Mutations in a minibinder against shikimate kinase

The target was shikimate kinase from Flavobacteriaceae.

Target sequence: MKIVLIGYMGSGKSSVGNKLAEVLKIPFKDMDAEIEKNEGISISKIFSEKGEIYFRKVENRVLKKILTQSEAFVLATGGGTPCYGDSMDFILEQDDVVTVYLKTPLEVLTMRLFSEKENRPLLTHLKTEEDLNDFIRKHLFERGFYYNQSEMIIDVGSEKIVKTVEKILLKLF

Starting binder sequence: NREELIRRYRKLMRRAADIEEIIQKIYKEVQETGSEEAYKILDIFLKLQERLFERIEAIRRAIEEQ

Folding the sequences together gives this model.
Amino acid sequence: MKIVLIGYMGSGKSSVGNKLAEVLKIPFKDMDAEIEKNEGISISKIFSEKGEIYFRKVENRVLKKILTQSEAFVLATGGGTPCYGDSMDFILEQDDVVTVYLKTPLEVLTMRLFSEKENRPLLTHLKTEEDLNDFIRKHLFERGFYYNQSEMIIDVGSEKIVKTVEKILLKLF
Amino acid sequence: NREELIRRYRKLMRRAADIEEIIQKIYKEVQETGSEEAYKILDIFLKLQERLFERIEAIRRAIEEQ
């Protein structure tokens, strides 16, 4: 059983994924960490030195390598992971993969990301919460085409992680 | 429609194998630690397993009605 968590940055994929993997007694994997391990350098360095096109090719290759392993795991994807190339189609074609979209309200995403924007290069140019909200709205609208193809869609608010994990377990089993 | 029911049945049977493996791991943790947290998690998974078997039976009946 492979569980692939999908959602916008700030949706809680890593924290929910880590807790979910813990209760299922299977490993947790993070896409960014797996890419960095494969490349030997940070995501930031890959973008600055090799560019986005190169990053998306590596991301696609690493994703396919992970998903063709025989082991069970929970995988937290990057916000862009399902949105490029054939990545979403490939994920959906795997018989042993369950896709889970953590659908987080725009207001919650805006609040979380505004407090974190200095650490996220995509967001550093956005000066006000209103500018960030507008950017996220447009960006999420575009990415929603991919996210909504997920087998399982979990509406996530500001609730505790344990509650989100319980929702996932009830739909899994 | 029959093909979709068979696909769902196979998927749930796979989940049945998964949840059994998980339950065995949690059970070992309860035996080794006596943890109340592990015991609560075990109870949750046992209820999930019972529910899963009910879903499997329902799909099996639907396939037979085709």
């Amino acid at each position: 059983m492979k569980i692939v968590l999908i959602g916008y940055m700030g949706s809680g994929k890593s924290s929910v994924g880590n807790k979910l993997a813990e209760v299922l007694k299977i490993p947790f994997k993070d896409m960014d960490a797996e890419i960095e391990k494969n490349e030997g350098i940070s995501i930031s360095k890959i973008f600055s030195e090799k560019g986005e096109i190169y990053f998306r090719k590596v991301e696609n290759r690493v994703l396919k390598k992970i998903l063709t392993q025989s082991e069970a795991f929970v995988l937290a994807t990057g916000g862009g992971t399902p949105c490029y190339g054939d990545s979403m189609d490939f994920i959906l074609e795997q018989d042993d993969v369950v896709t889970v979209y953590l659908k987080t309200p725009l207001e919650v995403l805006t609040m979380r990301l505004f407090s974190e924007k200095e650490n996220r290069p995509l967001l550093t140019h956005l000066k006000t919460e209103e500018d960030l909200n507008d950017f996220i709205r447009k960006h999420l609208f575009e990415r929603g085409f991919y996210y909504n193809q997920s087998e399982m869609i979990i509406d996530v608010g500001s609730e505790k992680i344990v509650k989100t994990v319980e929702k996932i377990l009830l739909k899994l089993f | 429609n029959r093909e979709e029911l068979i696909r769902r049945y196979r998927k749930l049977m796979r989940r049945a194998a998964d949840i059994e493996e998980i339950i065995q791991k949690i059970y070992k943790e309860v035996q080794e630690t006596g943890s109340e947290e592990a015991y609560k998690i075990l109870d949750i998974f046992l209820k999930l397993q019972e529910r899963l078997f009910e879903r499997i039976e329902a799909i099996r009946r639907a396939i037979e009605e085709q």

All structures and effects described here came from computational prediction and may differ from real binding.

Step 1. The starting binder, the first reference, received E29F+L48F. Its E29, in helix 1, had formed a salt bridge with target K25, while L48, in helix 2, had rested against target L169, L170 and F173. The pair was predicted to impair binding severely. F48 kept those partners, but F29 found none, and binder K25 lost its hydrogen bond to the backbone of target K25. Lost charge pairing or added bulk could have been responsible.

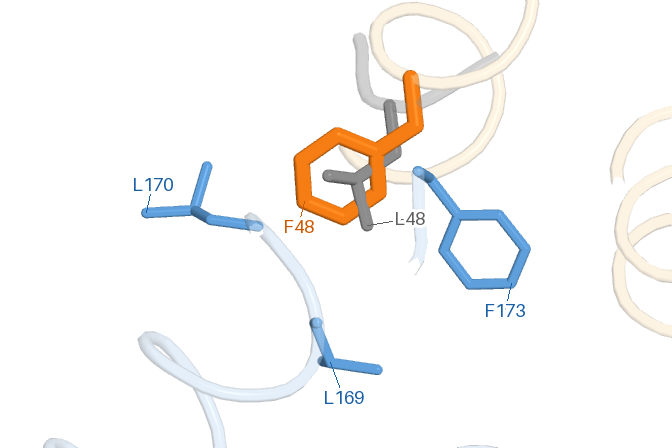
L48F beside target L169, L170 and F173, with the old side chain in gray, the new one in orange and target residues in blue. Dashes in these pictures mark polar contacts in a single prediction; some don't hold up in repeat predictions, and the text doesn't count them.

Step 2. I22T+I44Y changed a helix 1 residue lying against target L24 and a helix 2 residue with no steady partner. The variant scored above the reference and replaced it. T22 still touched L24 and also hydrogen-bonded to its backbone, while Y44 reached target L169, although binder L48 let go of L169 and L170. Threonine, branched like isoleucine but bearing a hydroxyl, plausibly suited a spot offering both nonpolar and polar partners, but either mutation could have supplied the gain.

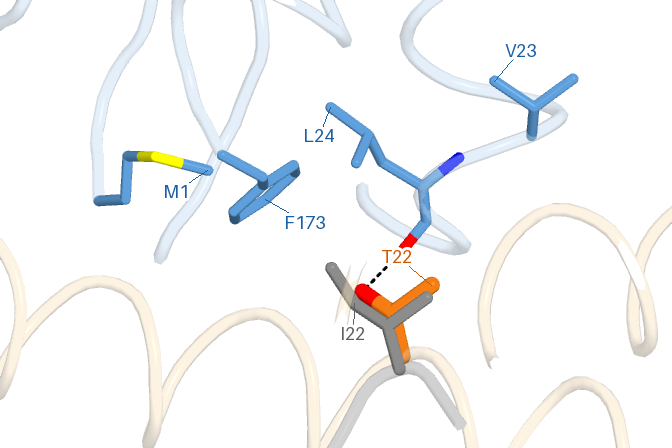
I22T with target M1, V23, L24 and F173.

Step 3. E29L+L48R replaced the salt bridge partner of target K25 and a leucine touching target F173. A much weaker binder was expected. L29 only grazed K25, R48 lay against target L170 and F173, and binder R51 lost its hydrogen bond to the L170 backbone. Removing a paired charge and placing a new one among nonpolar groups may both have been costly.

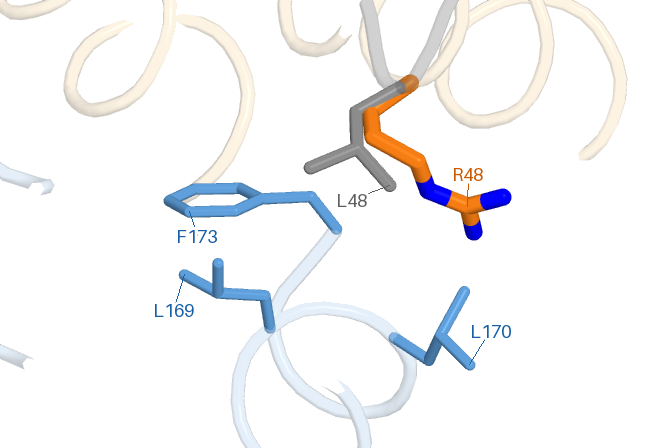
L48R with target L169, L170 and F173.

Step 4. R15L+K25D altered two helix 1 residues. R15 had touched target M1, L172 and F173, and binder K25 had touched target K25 and hydrogen-bonded to its backbone. The variant scored far below the reference. The model could not place it reliably, so its contacts were unknown, though both replacements were shorter and lacked side-chain hydrogen bond donors.

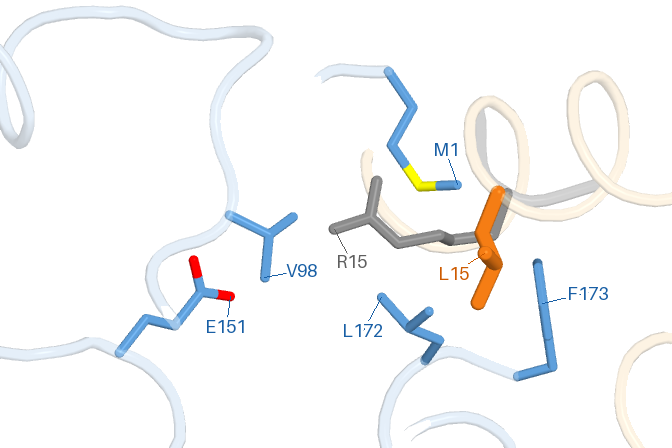
R15L overlaid on the reference pose, with target M1, V98, E151, L172 and F173.

Step 5. In K11Q+R15S, the binder exchanged the lysine paired with target E151 and the arginine beside target M1, L172 and F173. Binding was predicted to diminish sharply, again without a dependable pose. The loss of two positive charges near an acidic residue was a plausible cause.

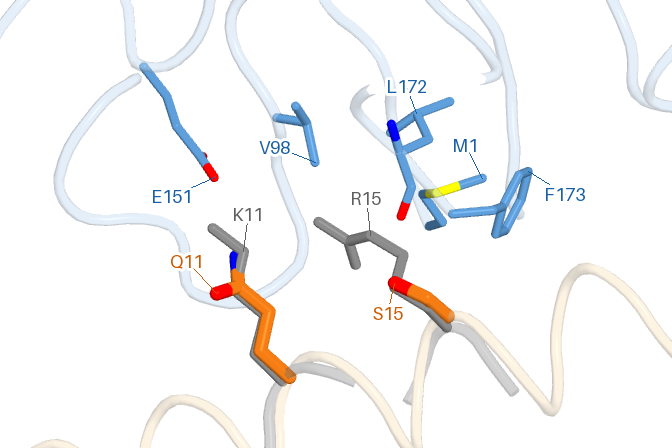
K11Q+R15S overlaid on the reference pose, with target M1, V98, E151, L172 and F173.

Step 6. D18A+I41L involved a helix 1 aspartate against target M1 and a helix 2 isoleucine without lasting contact. The pair was predicted to improve binding, and this design became the reference. A18 stayed against M1 and L41 reached target V23. Binder R15 left M1, gaining a salt bridge to target E151 and a hydrogen bond to the target L172 backbone. Removing the nearby negative charge may have freed the arginine, although the two mutations were never separated.

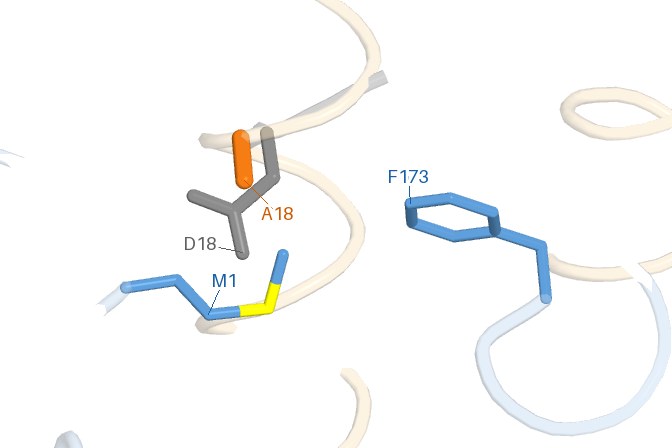
D18A with target M1 and F173.

Step 7. K11R+K47M changed the binder's lysine paired with target E151 and a helix 2 lysine with no steady partner. The result scored level with the reference, which was kept. R11 preserved the salt bridge and added hydrogen bonds to the backbone of target D95 and V97, while M47 stayed unengaged. The extra bonds brought no evident benefit.

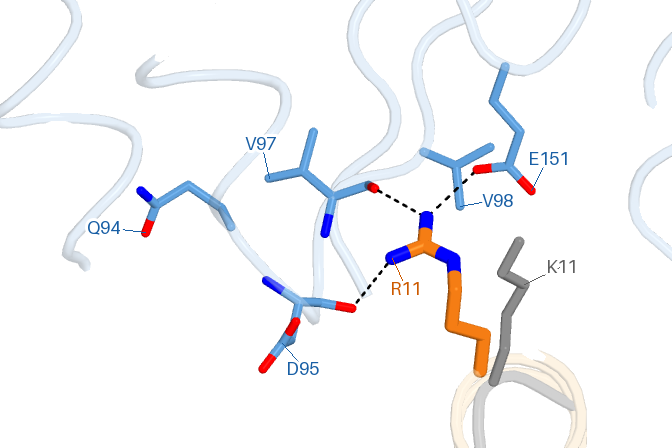
K11R with target Q94, D95, V97, V98 and E151.

Step 8. I19L+F53A changed a helix 1 contact with target F173 and a helix 2 residue that had no regular partner. The mutations were predicted to be harmless, but were not retained. L19 still met F173, suggesting that either aliphatic shape suited the ring, and A53 stayed clear of the target.

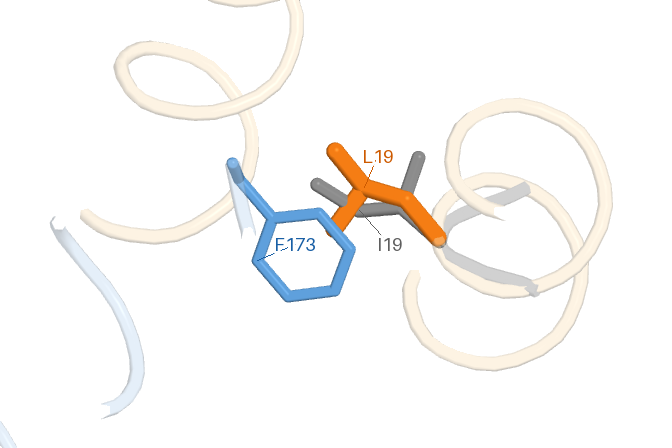
I19L with target F173.

Step 9. E29Y+R55W put aromatic rings in place of the glutamate paired with target K25 and a helix 2 arginine lying against target F173, the last residue of that chain. They were predicted to be very harmful. No trustworthy pose emerged, leaving both the lost salt bridge and the bulky tryptophan as possible causes.

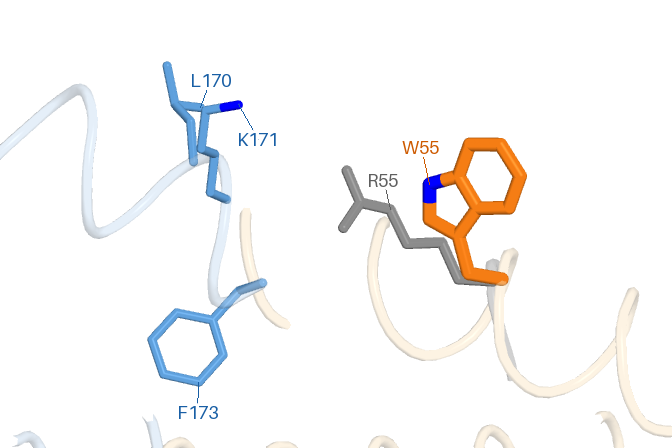
R55W overlaid on the reference pose, with target L170, K171 and F173.

Step 10. K11R+Y27K revisited the partner of target E151, along with a helix 1 tyrosine that made no steady contact. Predicted binding was essentially unchanged, and the reference stood. K27 found no partner, and R11 kept the salt bridge without the backbone bonds of step 7. Either basic side chain apparently served at position 11.

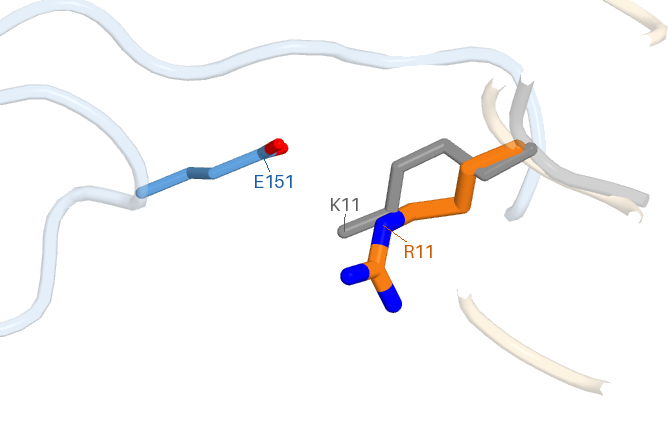
K11R with target E151.

Step 11. Y44Q+F45A removed two rings from helix 2. Y44 had only brushed target E166, L169 and L170, whereas F45 had nestled against target V23, L24 and L169. The variant was expected to be a weaker binder. Q44 just skimmed L169 and A45 lost touch with the target, probably leaving this hydrophobic patch poorly covered.

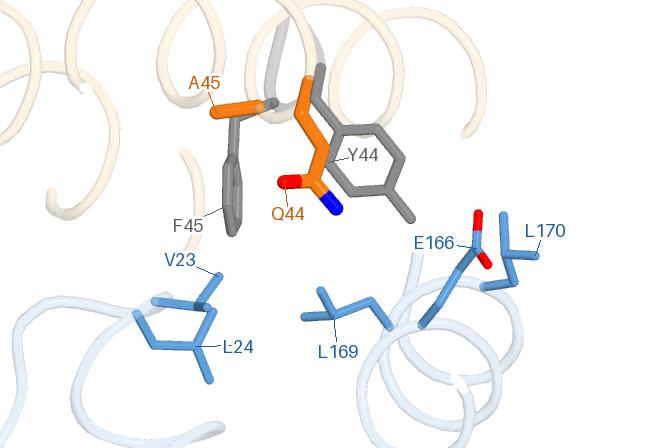
Y44Q+F45A with target V23, L24, E166, L169 and L170.

Step 12. E29L+R51I replaced the partner of target K25 and a helix 2 arginine that had touched target L170 and hydrogen-bonded to its backbone. This design scored below the reference. L29 and I51 made only glancing contact with target K25 and F173, respectively. Neither side chain could reproduce the polar interaction it displaced, which likely explained the decline.

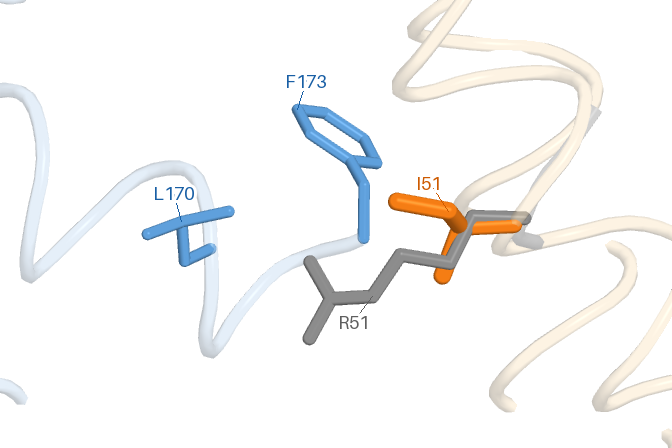
R51I with target L170 and F173.

Step 13. R10K+I19L combined a helix 1 position lacking steady contacts with the isoleucine beside target F173. The pair was predicted to be neutral and was not carried forward. K10 stayed unengaged and L19 kept the ring contact, as in step 8.

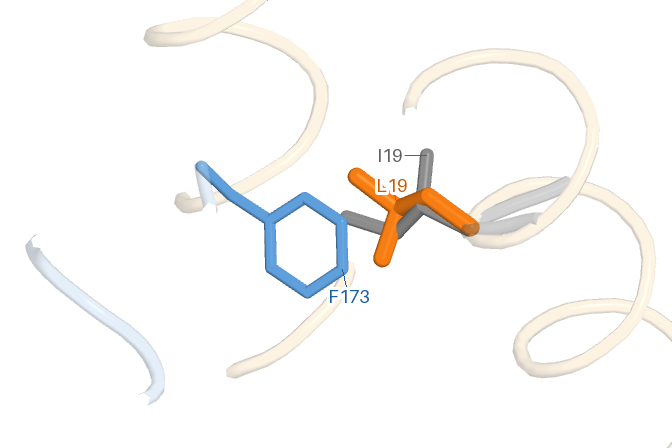
I19L with target F173.

Step 14. L41M+F45L changed the binder's leucine against target V23 and its phenylalanine against target V23, L24 and L169. The mutations were predicted to diminish binding. M41 held on to V23, but L45 scarcely reached it and lost the other partners. Leucine may have been too short here, though M41 could also have contributed.

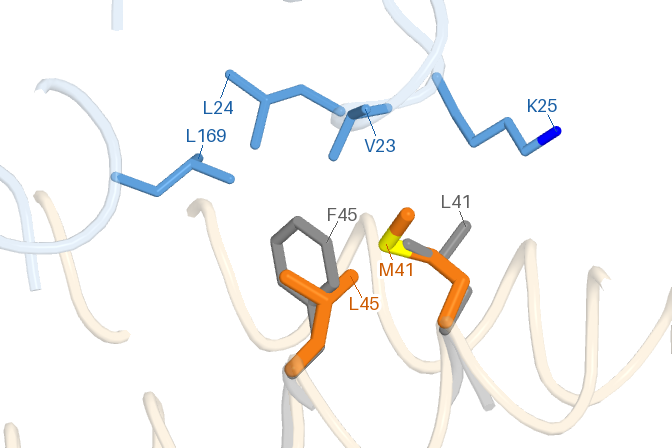
L41M+F45L with target V23, L24, K25 and L169.

Step 15. R14Y+R15Y exchanged neighboring arginines in helix 1. R14 had touched target D95 and bonded to its backbone. R15 had paired with target E151, bonded to the L172 backbone and touched L172 and F173. The variant scored far below the reference. Y14 lay against target D95 and D96, and Y15 against target M1, V98, L172 and F173, but the arginines' polar bonds were gone. Ring packing seemed a poor substitute for positive charge in this acidic region.

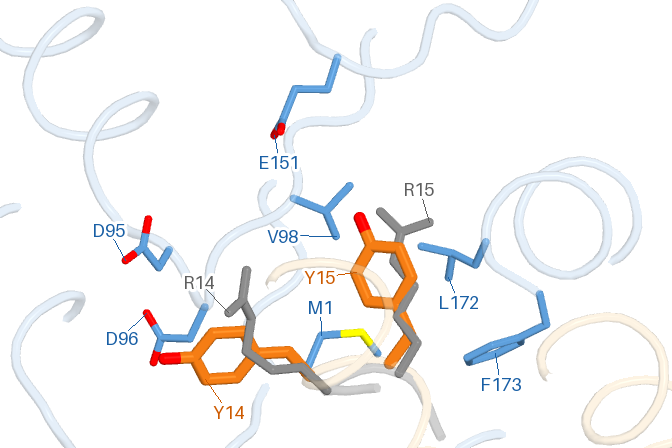
R14Y+R15Y with target M1, D95, D96, V98, E151, L172 and F173.

Step 16. M13L+F45M altered a helix 1 residue without a steady partner and the ring covering target V23, L24 and L169. The pair was predicted to be harmless, and the reference remained. L13 made no contact, and M45 retained only V23. Methionine's length and flexibility may have helped, but the contacts did not explain this tolerance, and they cautioned against blaming steps 11 and 14 on lost partners alone.

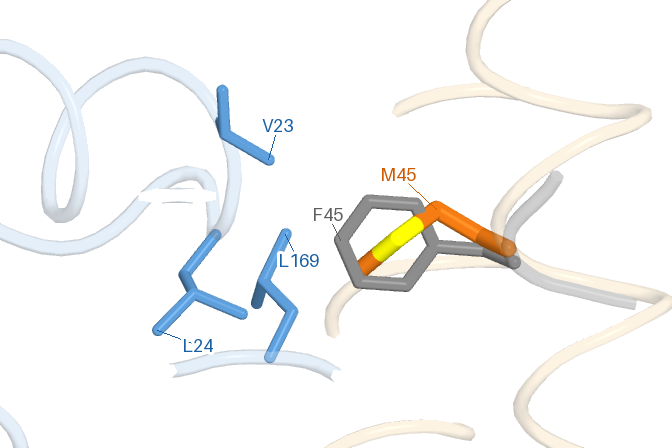
F45M with target V23, L24 and L169.

Step 17. K40R+I59L changed two helix 2 residues, neither in steady contact with the target. The variant scored about the same as the reference and was set aside. Both replacements were conservative and stayed out of the interface.

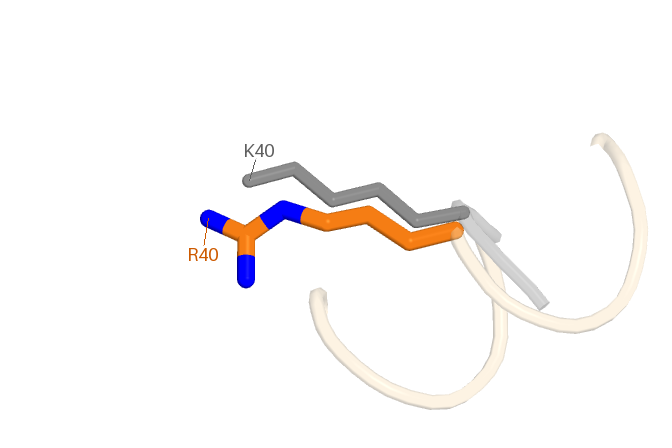
K40R, with no target residue near enough to be drawn.

Step 18. Y44W+L52E replaced the tyrosine skimming target E166, L169 and L170 and a helix 2 leucine against target F173. Binding was predicted to be greatly impaired. W44 met its neighbors more fully, and E52 still touched F173, adding a hydrogen bond between their backbones. However, binder L41 lost target V23 and binder F45 lost target L169. A negative charge beside the terminal phenylalanine may have been unfavorable, or the larger ring may have displaced the helix.

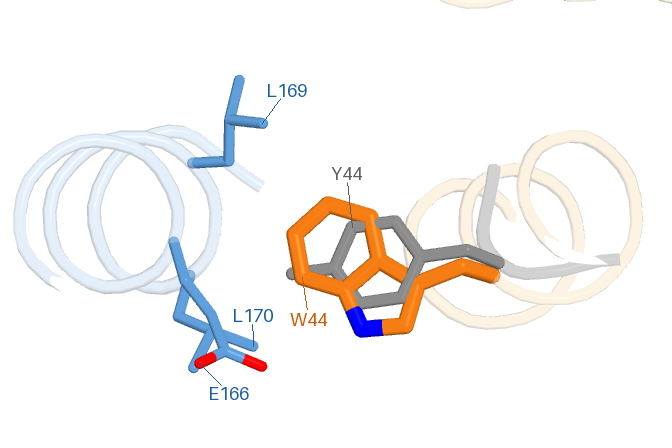
Y44W with target E166, L169 and L170.

Step 19. L41F+R51V changed the binder's contact with target V23 and the arginine bonded to the target L170 backbone. A weaker binder was expected. F41 found no stable partner, while V51 lost L170 and only brushed target F173. As in step 12, the missing hydrogen bond may have mattered, here alongside the lost V23 contact.

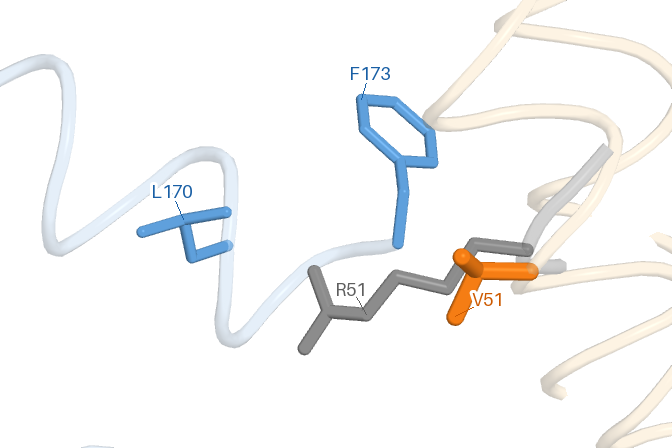
R51V with target L170 and F173.

The best design was the reference from step 6, carrying D18A+I22T+I41L+I44Y. It scored above the starting binder, and its interface was predicted with confidence.

Final binder sequence: NREELIRRYRKLMRRAAAIEETIQKIYKEVQETGSEEAYKLLDYFLKLQERLFERIEAIRRAIEEQ

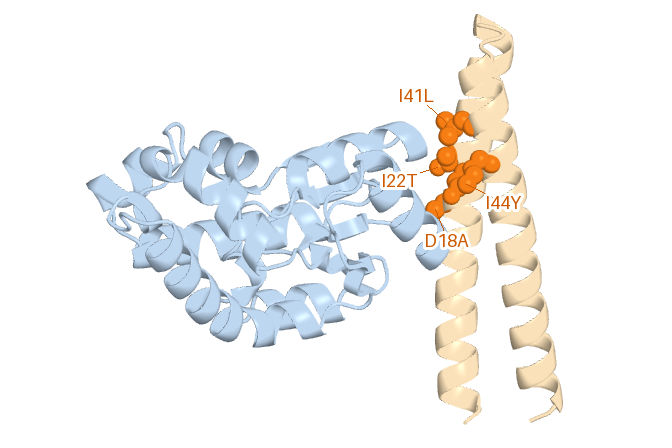
The final complex, with the target in pale blue, the binder in pale orange and side chains that differ from the start as orange spheres.

The predictions favored a nonpolar center bordered by charged and hydrogen-bonding side chains, although paired mutations left individual contributions uncertain. Target F173 was best served by isoleucine or leucine at binder position 19 and leucines at 48 and 52. The patch of target V23, L24 and L169 suited leucine at 41 and phenylalanine or methionine at 45, with tyrosine at 44 on its edge. Alanine at 18 against target M1 and threonine at 22 against the L24 backbone both belonged to favorable pairs.

Around this center, the predictions favored lysine or arginine at binder position 11 and arginines at 14 and 15, facing target D95 and E151. They also favored keeping binder K25 and E29 opposite target K25, R51 at the L170 backbone and R55 beside F173. The changes to avoid were stripping these charges, introducing charge at 48 or 52, shrinking 45 to alanine or leucine, and adding larger rings at 41, 44, 48 or 55. Mutations outside the interface offered no predicted gain.